Fitting a helical minibinder to a charged, aromatic patch on an NLP/P60 protein

A protein surface that mixes charges with aromatic rings poses an awkward chemical problem. The rings offer nonpolar area to cover, but covering them can also strip water from nearby charged side chains and backbone groups, which then need new partners. The site here, on an NLP/P60 protein from Sphingobacteriales, was of this kind, with arginines, lysines and a few acids among tyrosines, phenylalanines and a proline. All structures and binding effects below are model predictions, not experimental findings.

The target sequence: MSLKNRVNLFFTALLFLSSCSSHKHLSRENSNVKKKYATMMDVSTKRLHNNKLYNFINEWEGVKYRNGGLNKTGIDCSGFVYLLYKEVYNKEIPRNTSQQINIIKRKFEGSLKEGDLVFFDYDNKKFSHVGVFLQNGYYVHASTRRGVMVQKLKDPYTYKYFSRGGSIR

The starting 72-residue minibinder: QSRAYRIRQINFARRRLYLYLQALAAANGNGAARRRSSSSSSSESDEELDRELDLRQQRRQVEFLAEEFGLQ

Backbone model:
């Protein structure tokens, strides 16, 4: 076996080992993200099937609220829903809340599923805030006070503002 | 949270339900005069469904808040 062949074999092996290590790191990180949100929502990790969804939520968690915002320096409620649908579900939806309410098929609260939209009436304005329903009565949204976060729908202080929910048609 | 704050949260939800029931009663008074018209279109049916779901949701919210704050 020539010296050239031994050097090529070592180079090939080094590239393969680097790629294998990267795959294990990504798989471990996906599992950790699912465990985090399963614990937060009080559900079994086995119920979290959509890695893209929970990785997206984890990436954006804590991003501050900004009216009209659409990036990591600030995002608003309908902008977060718009980007989530574009990146996770490969679906273009309207940018603003007033148009997003018009594209849902309305469901009663007990029938909501992961990915459905939830709307709130803040400041005496109907359908002025929006989030994405997850599991076990939890939803994700860009909170005006706390940034992007997962929150329980039946929270004693905010539940009275919940108005409507439904699936995107 | 203080007792006064908790009572205000329950009363906020009760007021919303009361105002919605008054609006529904006013609409039914007008609708009863039409003698259950067979002209209900899909648009009118969607509006009726929305009113029914809104009422059901508001009742659910009053019940939850009364239990959450009224038992404490």
């Amino acid at each position: 076996m020539s010296l050239k062949n031994r050097v090529n074999l070592f180079f090939t092996a080094l590239l393969f080992l680097s790629s294998c290590s990267s795959h294990k790191h990504l798989s471990r990180e996906n599992s950790n993200v699912k465990k985090k949100y399963a614990t937060m929502m009080d559900v079994s990790t086995k119920r979290l099937h959509n890695n893209k969804l929970y990785n997206f939520i984890n990436e954006w968690e804590g991003v501050k609220y900004r009216n009209g915002g659409l990036n990591k320096t600030g995002i608003d409620c309908s902008g977060f829903v718009y980007l989530l649908y574009k990146e996770v579900y490969n679906k273009e939806i309207p940018r603003n809340t007033s148009q997003q309410i018009n594209i849902i098929k309305r469901k009663f609260e007990g029938s909501l599923k992961e990915g459905d939209l939830v709307f709130f009436d803040y400041d005496n304005k109907k359908f002025s805030h929006v989030g994405v329903f997850l599991q076990n009565g939890y939803y994700v949204h860009a909170s005006t006070r706390r940034g992007v976060m997962v929150q329980k729908l039946k929270d004693p202080y905010t539940y009275k503002y919940f108005s409507r929910g439904g699936s995107i048609r | 949270q203080s007792r006064a704050y908790r009572i205000r949260q329950i009363n906020f939800a009760r007021r919303r339900l009361y105002l919605y029931l008054q609006a529904l009663a006013a609409a039914n008074g007008n609708g009863a005069a039409r003698r259950r018209s067979s002209s209900s279109s899909s648009s009118e049916s969607d509006e009726e469904l929305d009113r029914e779901l809104d009422l059901r949701q508001q009742r659910r919210q009053v019940e939850f808040l009364a239990e959450e704050f009224g038992l404490q």

The binder met the target with two helices. The first lay against the target's Y157, K160 and Y161, and the second ran from the target's R106 and R164, past F108, E109 and Y159, to P156. Every residue numbered above 100 belongs to the target, and the others belong to the binder. Each variant was made from, and compared with, the parent sequence, meaning the best design up to that point.

Q22E put a negative charge on the first helix, replacing a glutamine with no steady target contact. The predicted result was no gain and no loss, so the parent sequence stayed. The glutamate found no partner either, which probably explains why the charge mattered so little.

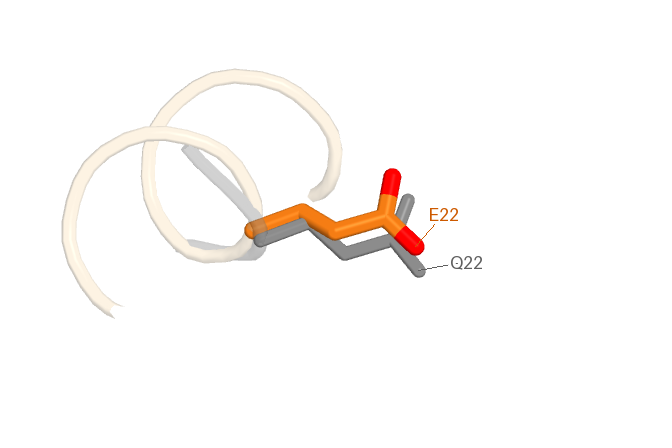
Q22E, with no target residue near enough to draw; close-ups show the old side chain in gray, the new one in orange and target residues in blue. The close-ups each come from a single predicted structure, whose polar contacts are dashed; the discussion ignores those that don't recur across predictions.

L53Y and D54G changed neighbors on the second helix. L53 had packed against the target's R106, and D54 had formed salt bridges with R106 and R164. Following these mutations, the complex showed severely impaired binding in the prediction, and the pair was dropped. The model could not place the binder with confidence. Losing an acid beside the arginines was a plausible cause, though the bulky tyrosine may have contributed.

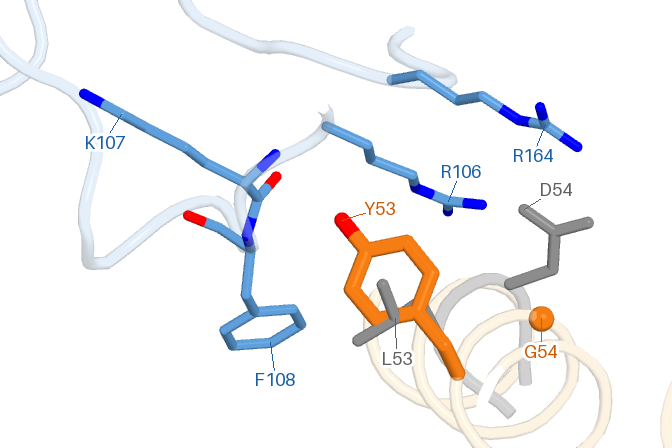
L53Y and D54G laid onto the parent's pose, with target R106, K107, F108 and R164.

Q1M and E68Q came next. Q1 had only grazed the target's Y157, while E68 had rested on P156. The complex was predicted to be about equally stable, and neither mutation was kept. M1 packed against Y157 and Q68 still lay on P156, suggesting that this contact did not need a negative charge.

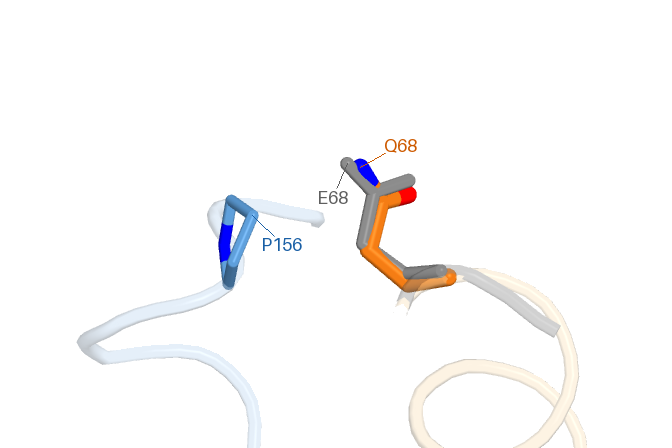
E68Q beside target P156.

Q1V and D54F replaced the glutamine brushing Y157 and the aspartate paired with the target's arginines. Together they made for a far worse predicted binder and were discarded. No reliable binding arrangement emerged. Position 1 had already tolerated methionine, so suspicion fell mainly on phenylalanine 54, which could not balance the charge of R106 and R164.

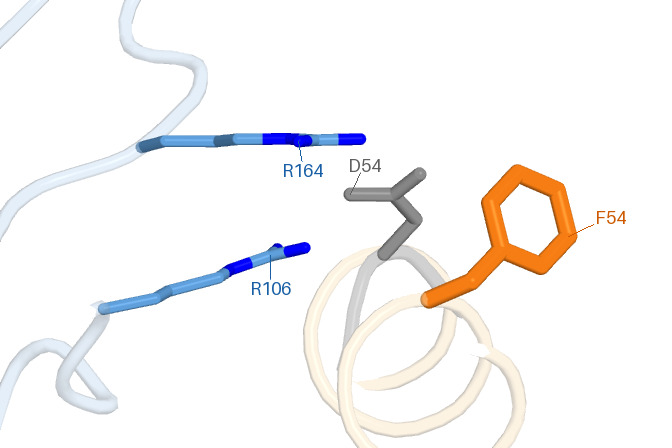
D54F laid onto the parent's pose, with target R106 and R164.

L53M, on its own, exchanged the leucine lying against R106 for methionine. With this mutation the binder was expected to hold the target more strongly, and it became the parent sequence. M53 touched R106, K107 and F108, although the binder's R60 no longer packed on F108. Methionine is longer than leucine and unbranched, which probably let it settle along the aromatic ring and the nonpolar stems of the basic residues.

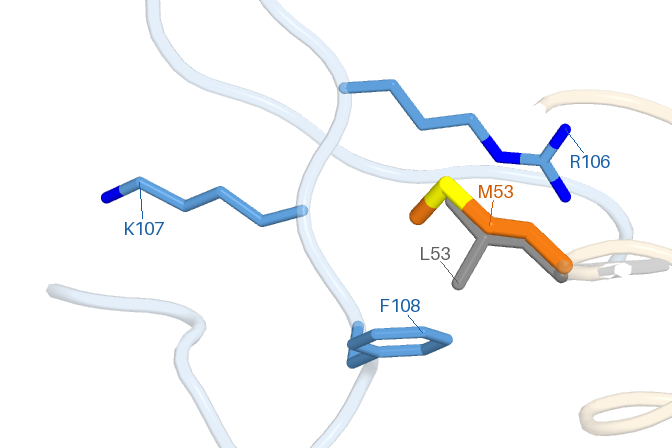
L53M with target R106, K107 and F108.

D50E was combined with R56L. D50 had made salt bridges to R106 and R164, packed against R164 and formed a backbone hydrogen bond with R106, while R56 had lain on F108. Predicted binding went down, and the pair was set aside. The binder took up a different pose, with E50 barely reaching K154 and L56 against Y159 and K160. Either the longer acid or the loss of arginine 56 could have unsettled the original arrangement.

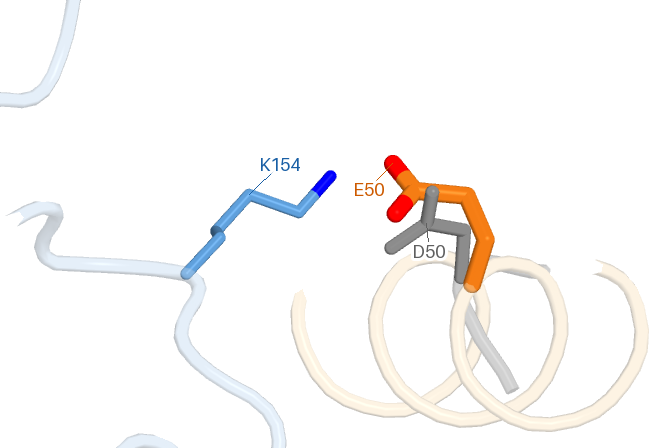
D50E with target K154, the old binder laid onto the new pose.

Q61R replaced a glutamine that packed on the target's Y159 and hydrogen-bonded to the backbone of Y159 and F162. This variant was dropped, as it was predicted to bind far worse. Its position on the target was left uncertain. A glutamine amide can both donate and accept hydrogen bonds, whereas arginine's side chain only donates and is longer and charged, so it probably fitted this stretch of backbone poorly.

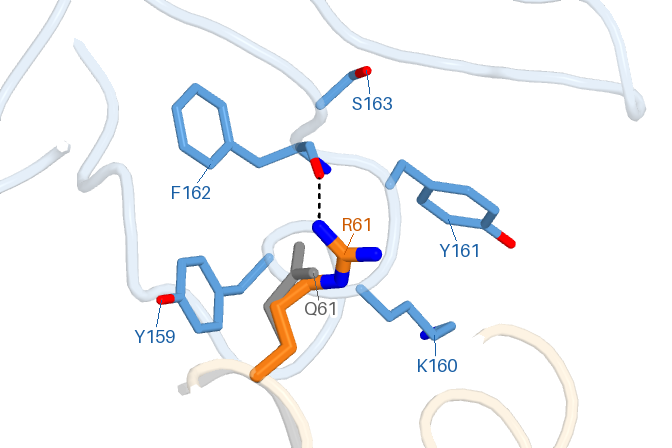
Q61R with target Y159, K160, Y161, F162 and S163.

M53G and R60K removed the methionine spanning R106 to F108 and shortened an arginine that packed and paired with E109, close to the like-charged K154. The modelled complex showed impaired binding, so the parent sequence stood. G53 made only a backbone hydrogen bond with R106, and K60 kept the salt bridge to E109 without the packing. New links from the binder's R16 to the K160 backbone and from D54 to K126 did not compensate. Lost packing was a likely cause, along with glycine's weak preference for helices.

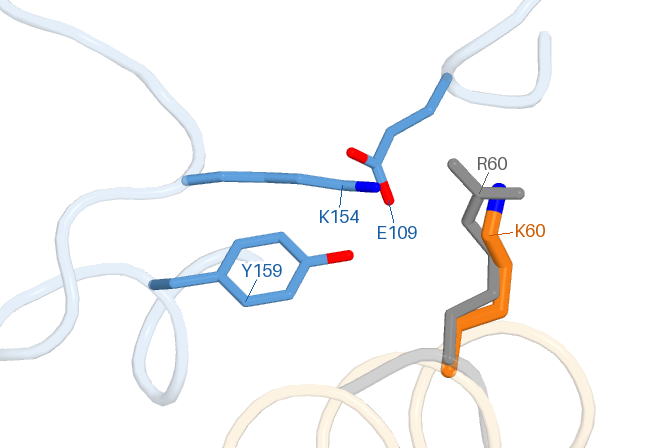
R60K with target E109, K154 and Y159.

D54I and Q61N altered both the acid facing the target's arginines and the amide bonded to its backbone. The complex was computed to be far less stable, and the variant was abandoned. The model settled on no convincing pose. Isoleucine cannot form salt bridges and asparagine may have been too short to reach the backbone, but their effects could not be separated.

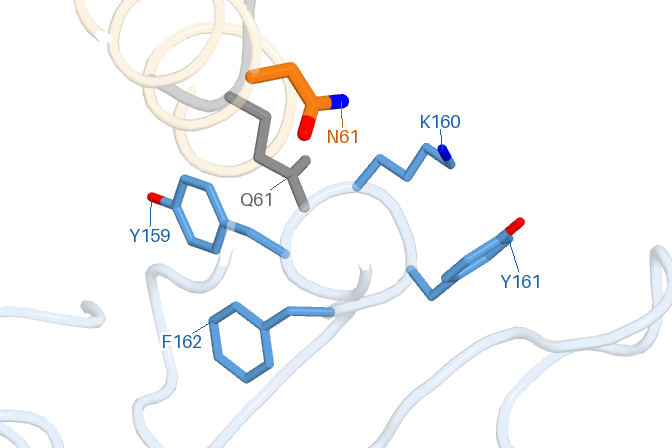
Q61N laid onto the parent's pose, with target Y159, K160, Y161 and F162.

D54G was then paired with R56Y, changing the partner of R106 and R164 and the arginine resting on F108. This made for a much poorer binder in the model and was not kept. Again the binder could not be confidently placed. Whatever tyrosine might have offered F108, it apparently could not offset the missing aspartate.

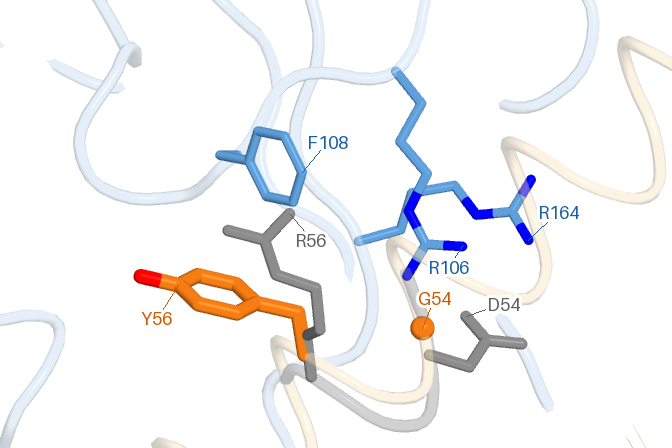
D54G and R56Y with target R106, F108 and R164.

D54E and R56G revisited the same positions, lengthening the acid at the arginines and removing the side chain on F108. So edited, the binder was predicted to bind much less strongly, and the parent sequence remained. There was no trustworthy pose despite the preserved negative charge. Aspartate's exact reach may have mattered, although a glycine within the helix could also have done the damage.

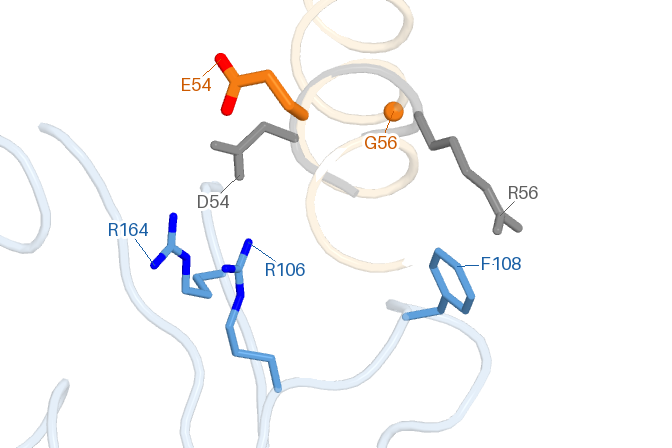
D54E and R56G with target R106, F108 and R164.

L55V and E68I changed a leucine with no steady target contact and the glutamate on P156. Predicted binding went up, and both mutations entered the parent sequence. Neither new side chain touched the target consistently. The gains appeared on the first helix, where F12 packed on Y161 and R16 formed a salt bridge with D121 and a hydrogen bond to the K160 backbone. The binder may have shifted subtly, but the contacts did not reveal how, or which mutation was responsible.

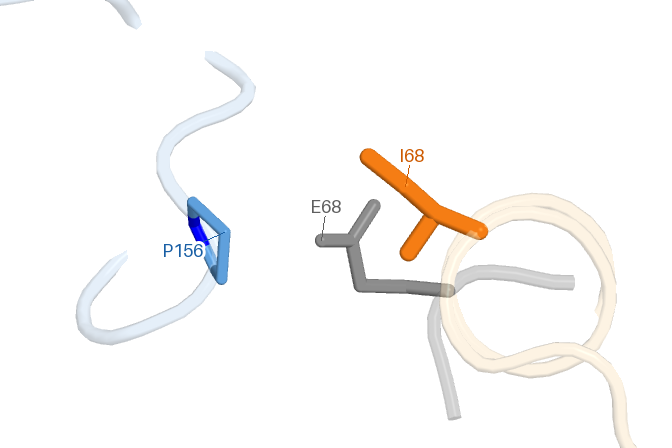
E68I near target P156.

Y18R and I68Y replaced two residues that lacked steady contact with the target. The variant was a keeper, predicted to bind better, and became the new parent sequence. R18 stayed clear of the target, while Y68 packed on P156 and the binder's L65 regained contact with that proline. Aromatic rings often stack well on proline, making Y68 the more obvious explanation, though it was never tested apart from Y18R.

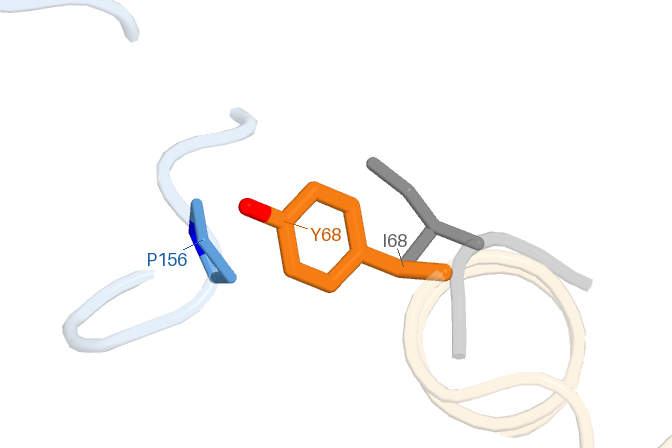
I68Y beside target P156.

Q57S shortened a glutamine that hydrogen-bonded to E109 and packed on F162. Following this mutation, the model showed weaker binding, and the glutamine was retained. S57 only skimmed F108, F162 and S163. The binder's Q61 gained packing on K160 but lost it on F162, R16 lost its bond to the F162 backbone, and Q1 no longer packed on Y157. Serine was polar but seemingly too short to do glutamine's job.

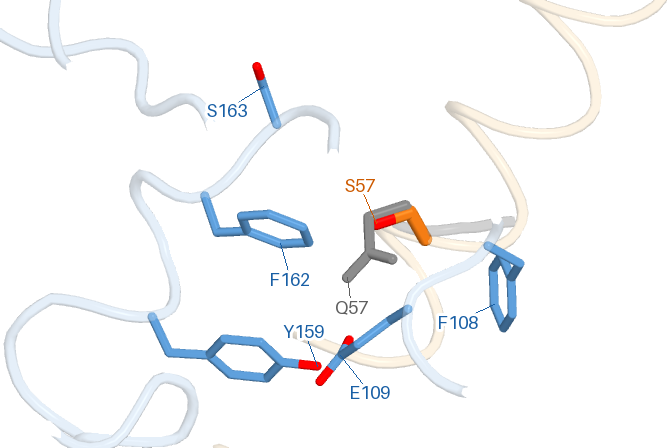
Q57S with target F108, E109, Y159, F162 and S163.

N28E was introduced with Q61R. N28 had no steady contact, whereas Q61 now packed on Y159 and F162 as well as bonding to their backbone. The predicted complex was far less stable, and both mutations were rejected. E28 stayed away from the target. This time R61 found a place, packing on Y159 and K160 and bonding to the backbone of K160 and F162, but the Y159 hydrogen bond was gone, as was R16's bond to F162. Given its earlier result alone, Q61R was the probable cause, with substitute hydrogen bonds failing to match the original fit.

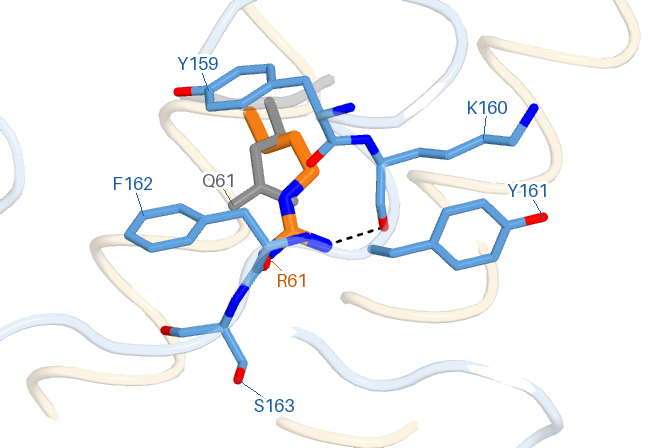
Q61R with target Y159, K160, Y161, F162 and S163.

Q22E and R56E added one acid away from the interface and reversed the charge of the residue lying on F108. They made for a worse binder by prediction and were not carried forward. E22 made no steady contact and E56 still packed on F108, but both R16's bond to the F162 backbone and Q61's packing on F162 disappeared. Since Q22E had been neutral in an earlier parent, R56E was the likelier cause. An arginine's flat, positive tip generally suits an aromatic face better than a carboxylate does.

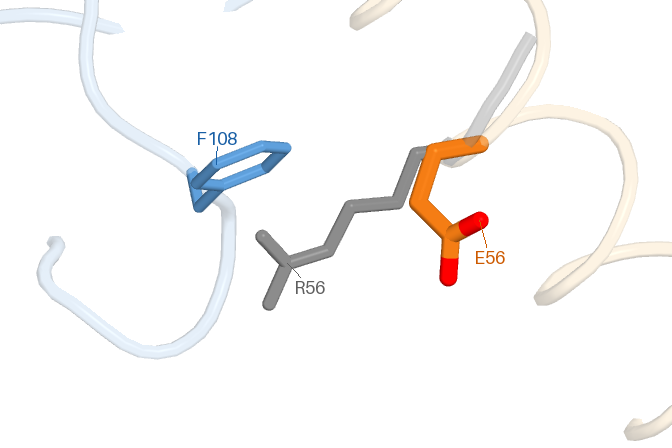
R56E beside target F108.

R16E reversed the charge of the arginine that paired with D121 and hydrogen-bonded to the backbone of K160 and F162. With this change the binder was expected to bind far less strongly, so R16 stayed. E16 hardly touched K160, and the losses spread along the binder: Q1 stopped packing on Y157, Q9 lost its hydrogen bond to K160, and F12 left Y161. Glutamate would repel D121 and could not donate hydrogen bonds to backbone carbonyls, which likely loosened the whole first helix.

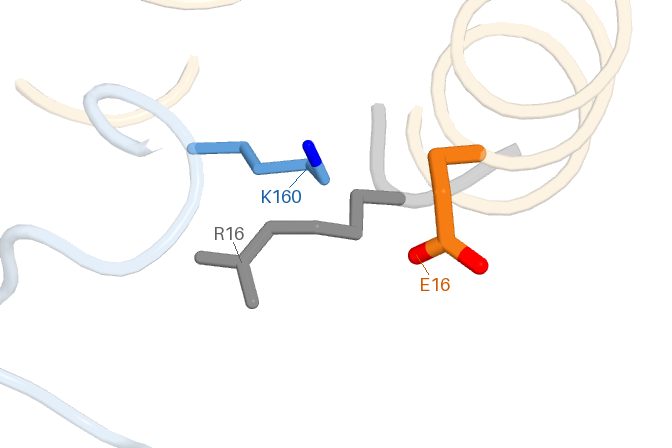
R16E with target K160, the old binder laid onto the new pose.

F64W enlarged the ring that packed against K154 and Y159. Computed binding stayed roughly flat, and the parent sequence kept its phenylalanine. W64 preserved those contacts and also reached D155 and P156. There was evidently room for a larger ring, but touching more of the target brought no clear benefit.

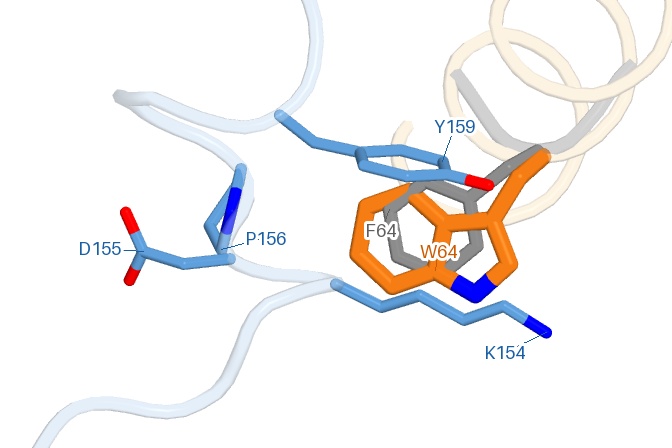
F64W with target K154, D155, P156 and Y159.

The best design overall carried Y18R, L53M, L55V and E68Y, the last reached by way of isoleucine. It was predicted to bind far better than the starting design, with a confidently modelled interface.

Its sequence: QSRAYRIRQINFARRRLRLYLQALAAANGNGAARRRSSSSSSSESDEELDREMDVRQQRRQVEFLAEYFGLQ

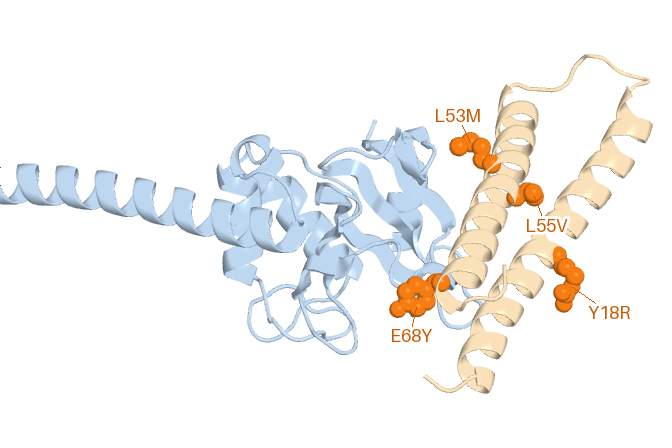
The final complex, with the target in pale blue, the binder in pale orange and side chains that differ from the start as orange spheres.

For this target, the predictions favored a set of closely fitted polar side chains. These were aspartates at binder positions 50 and 54 facing R106 and R164, glutamines at 57 and 61 reaching E109 and the backbone of Y159 and F162, and arginine at 16 engaging D121 and the nearby backbone. The evidence was most direct for R16, Q57 and Q61, each mutated alone. D54 was only changed in pairs, but every such variant fared far worse. Support for D50, and for R60 opposite E109, rested on a single paired variant each.

Around that core, the predictions favored flexible methionine at 53 along R106 to F108, arginine at 56 on F108, either phenylalanine or tryptophan at 64, and probably tyrosine at 68 against P156. They argued against reversing the charge at 16 or 56, shortening 57, putting arginine at 61 or introducing glycine into the contacting helix. Even variants that merely lengthened an aspartate to glutamate, alongside a change at 56, lost predicted binding, so matching the target's charges should not be assumed sufficient without also matching their geometry.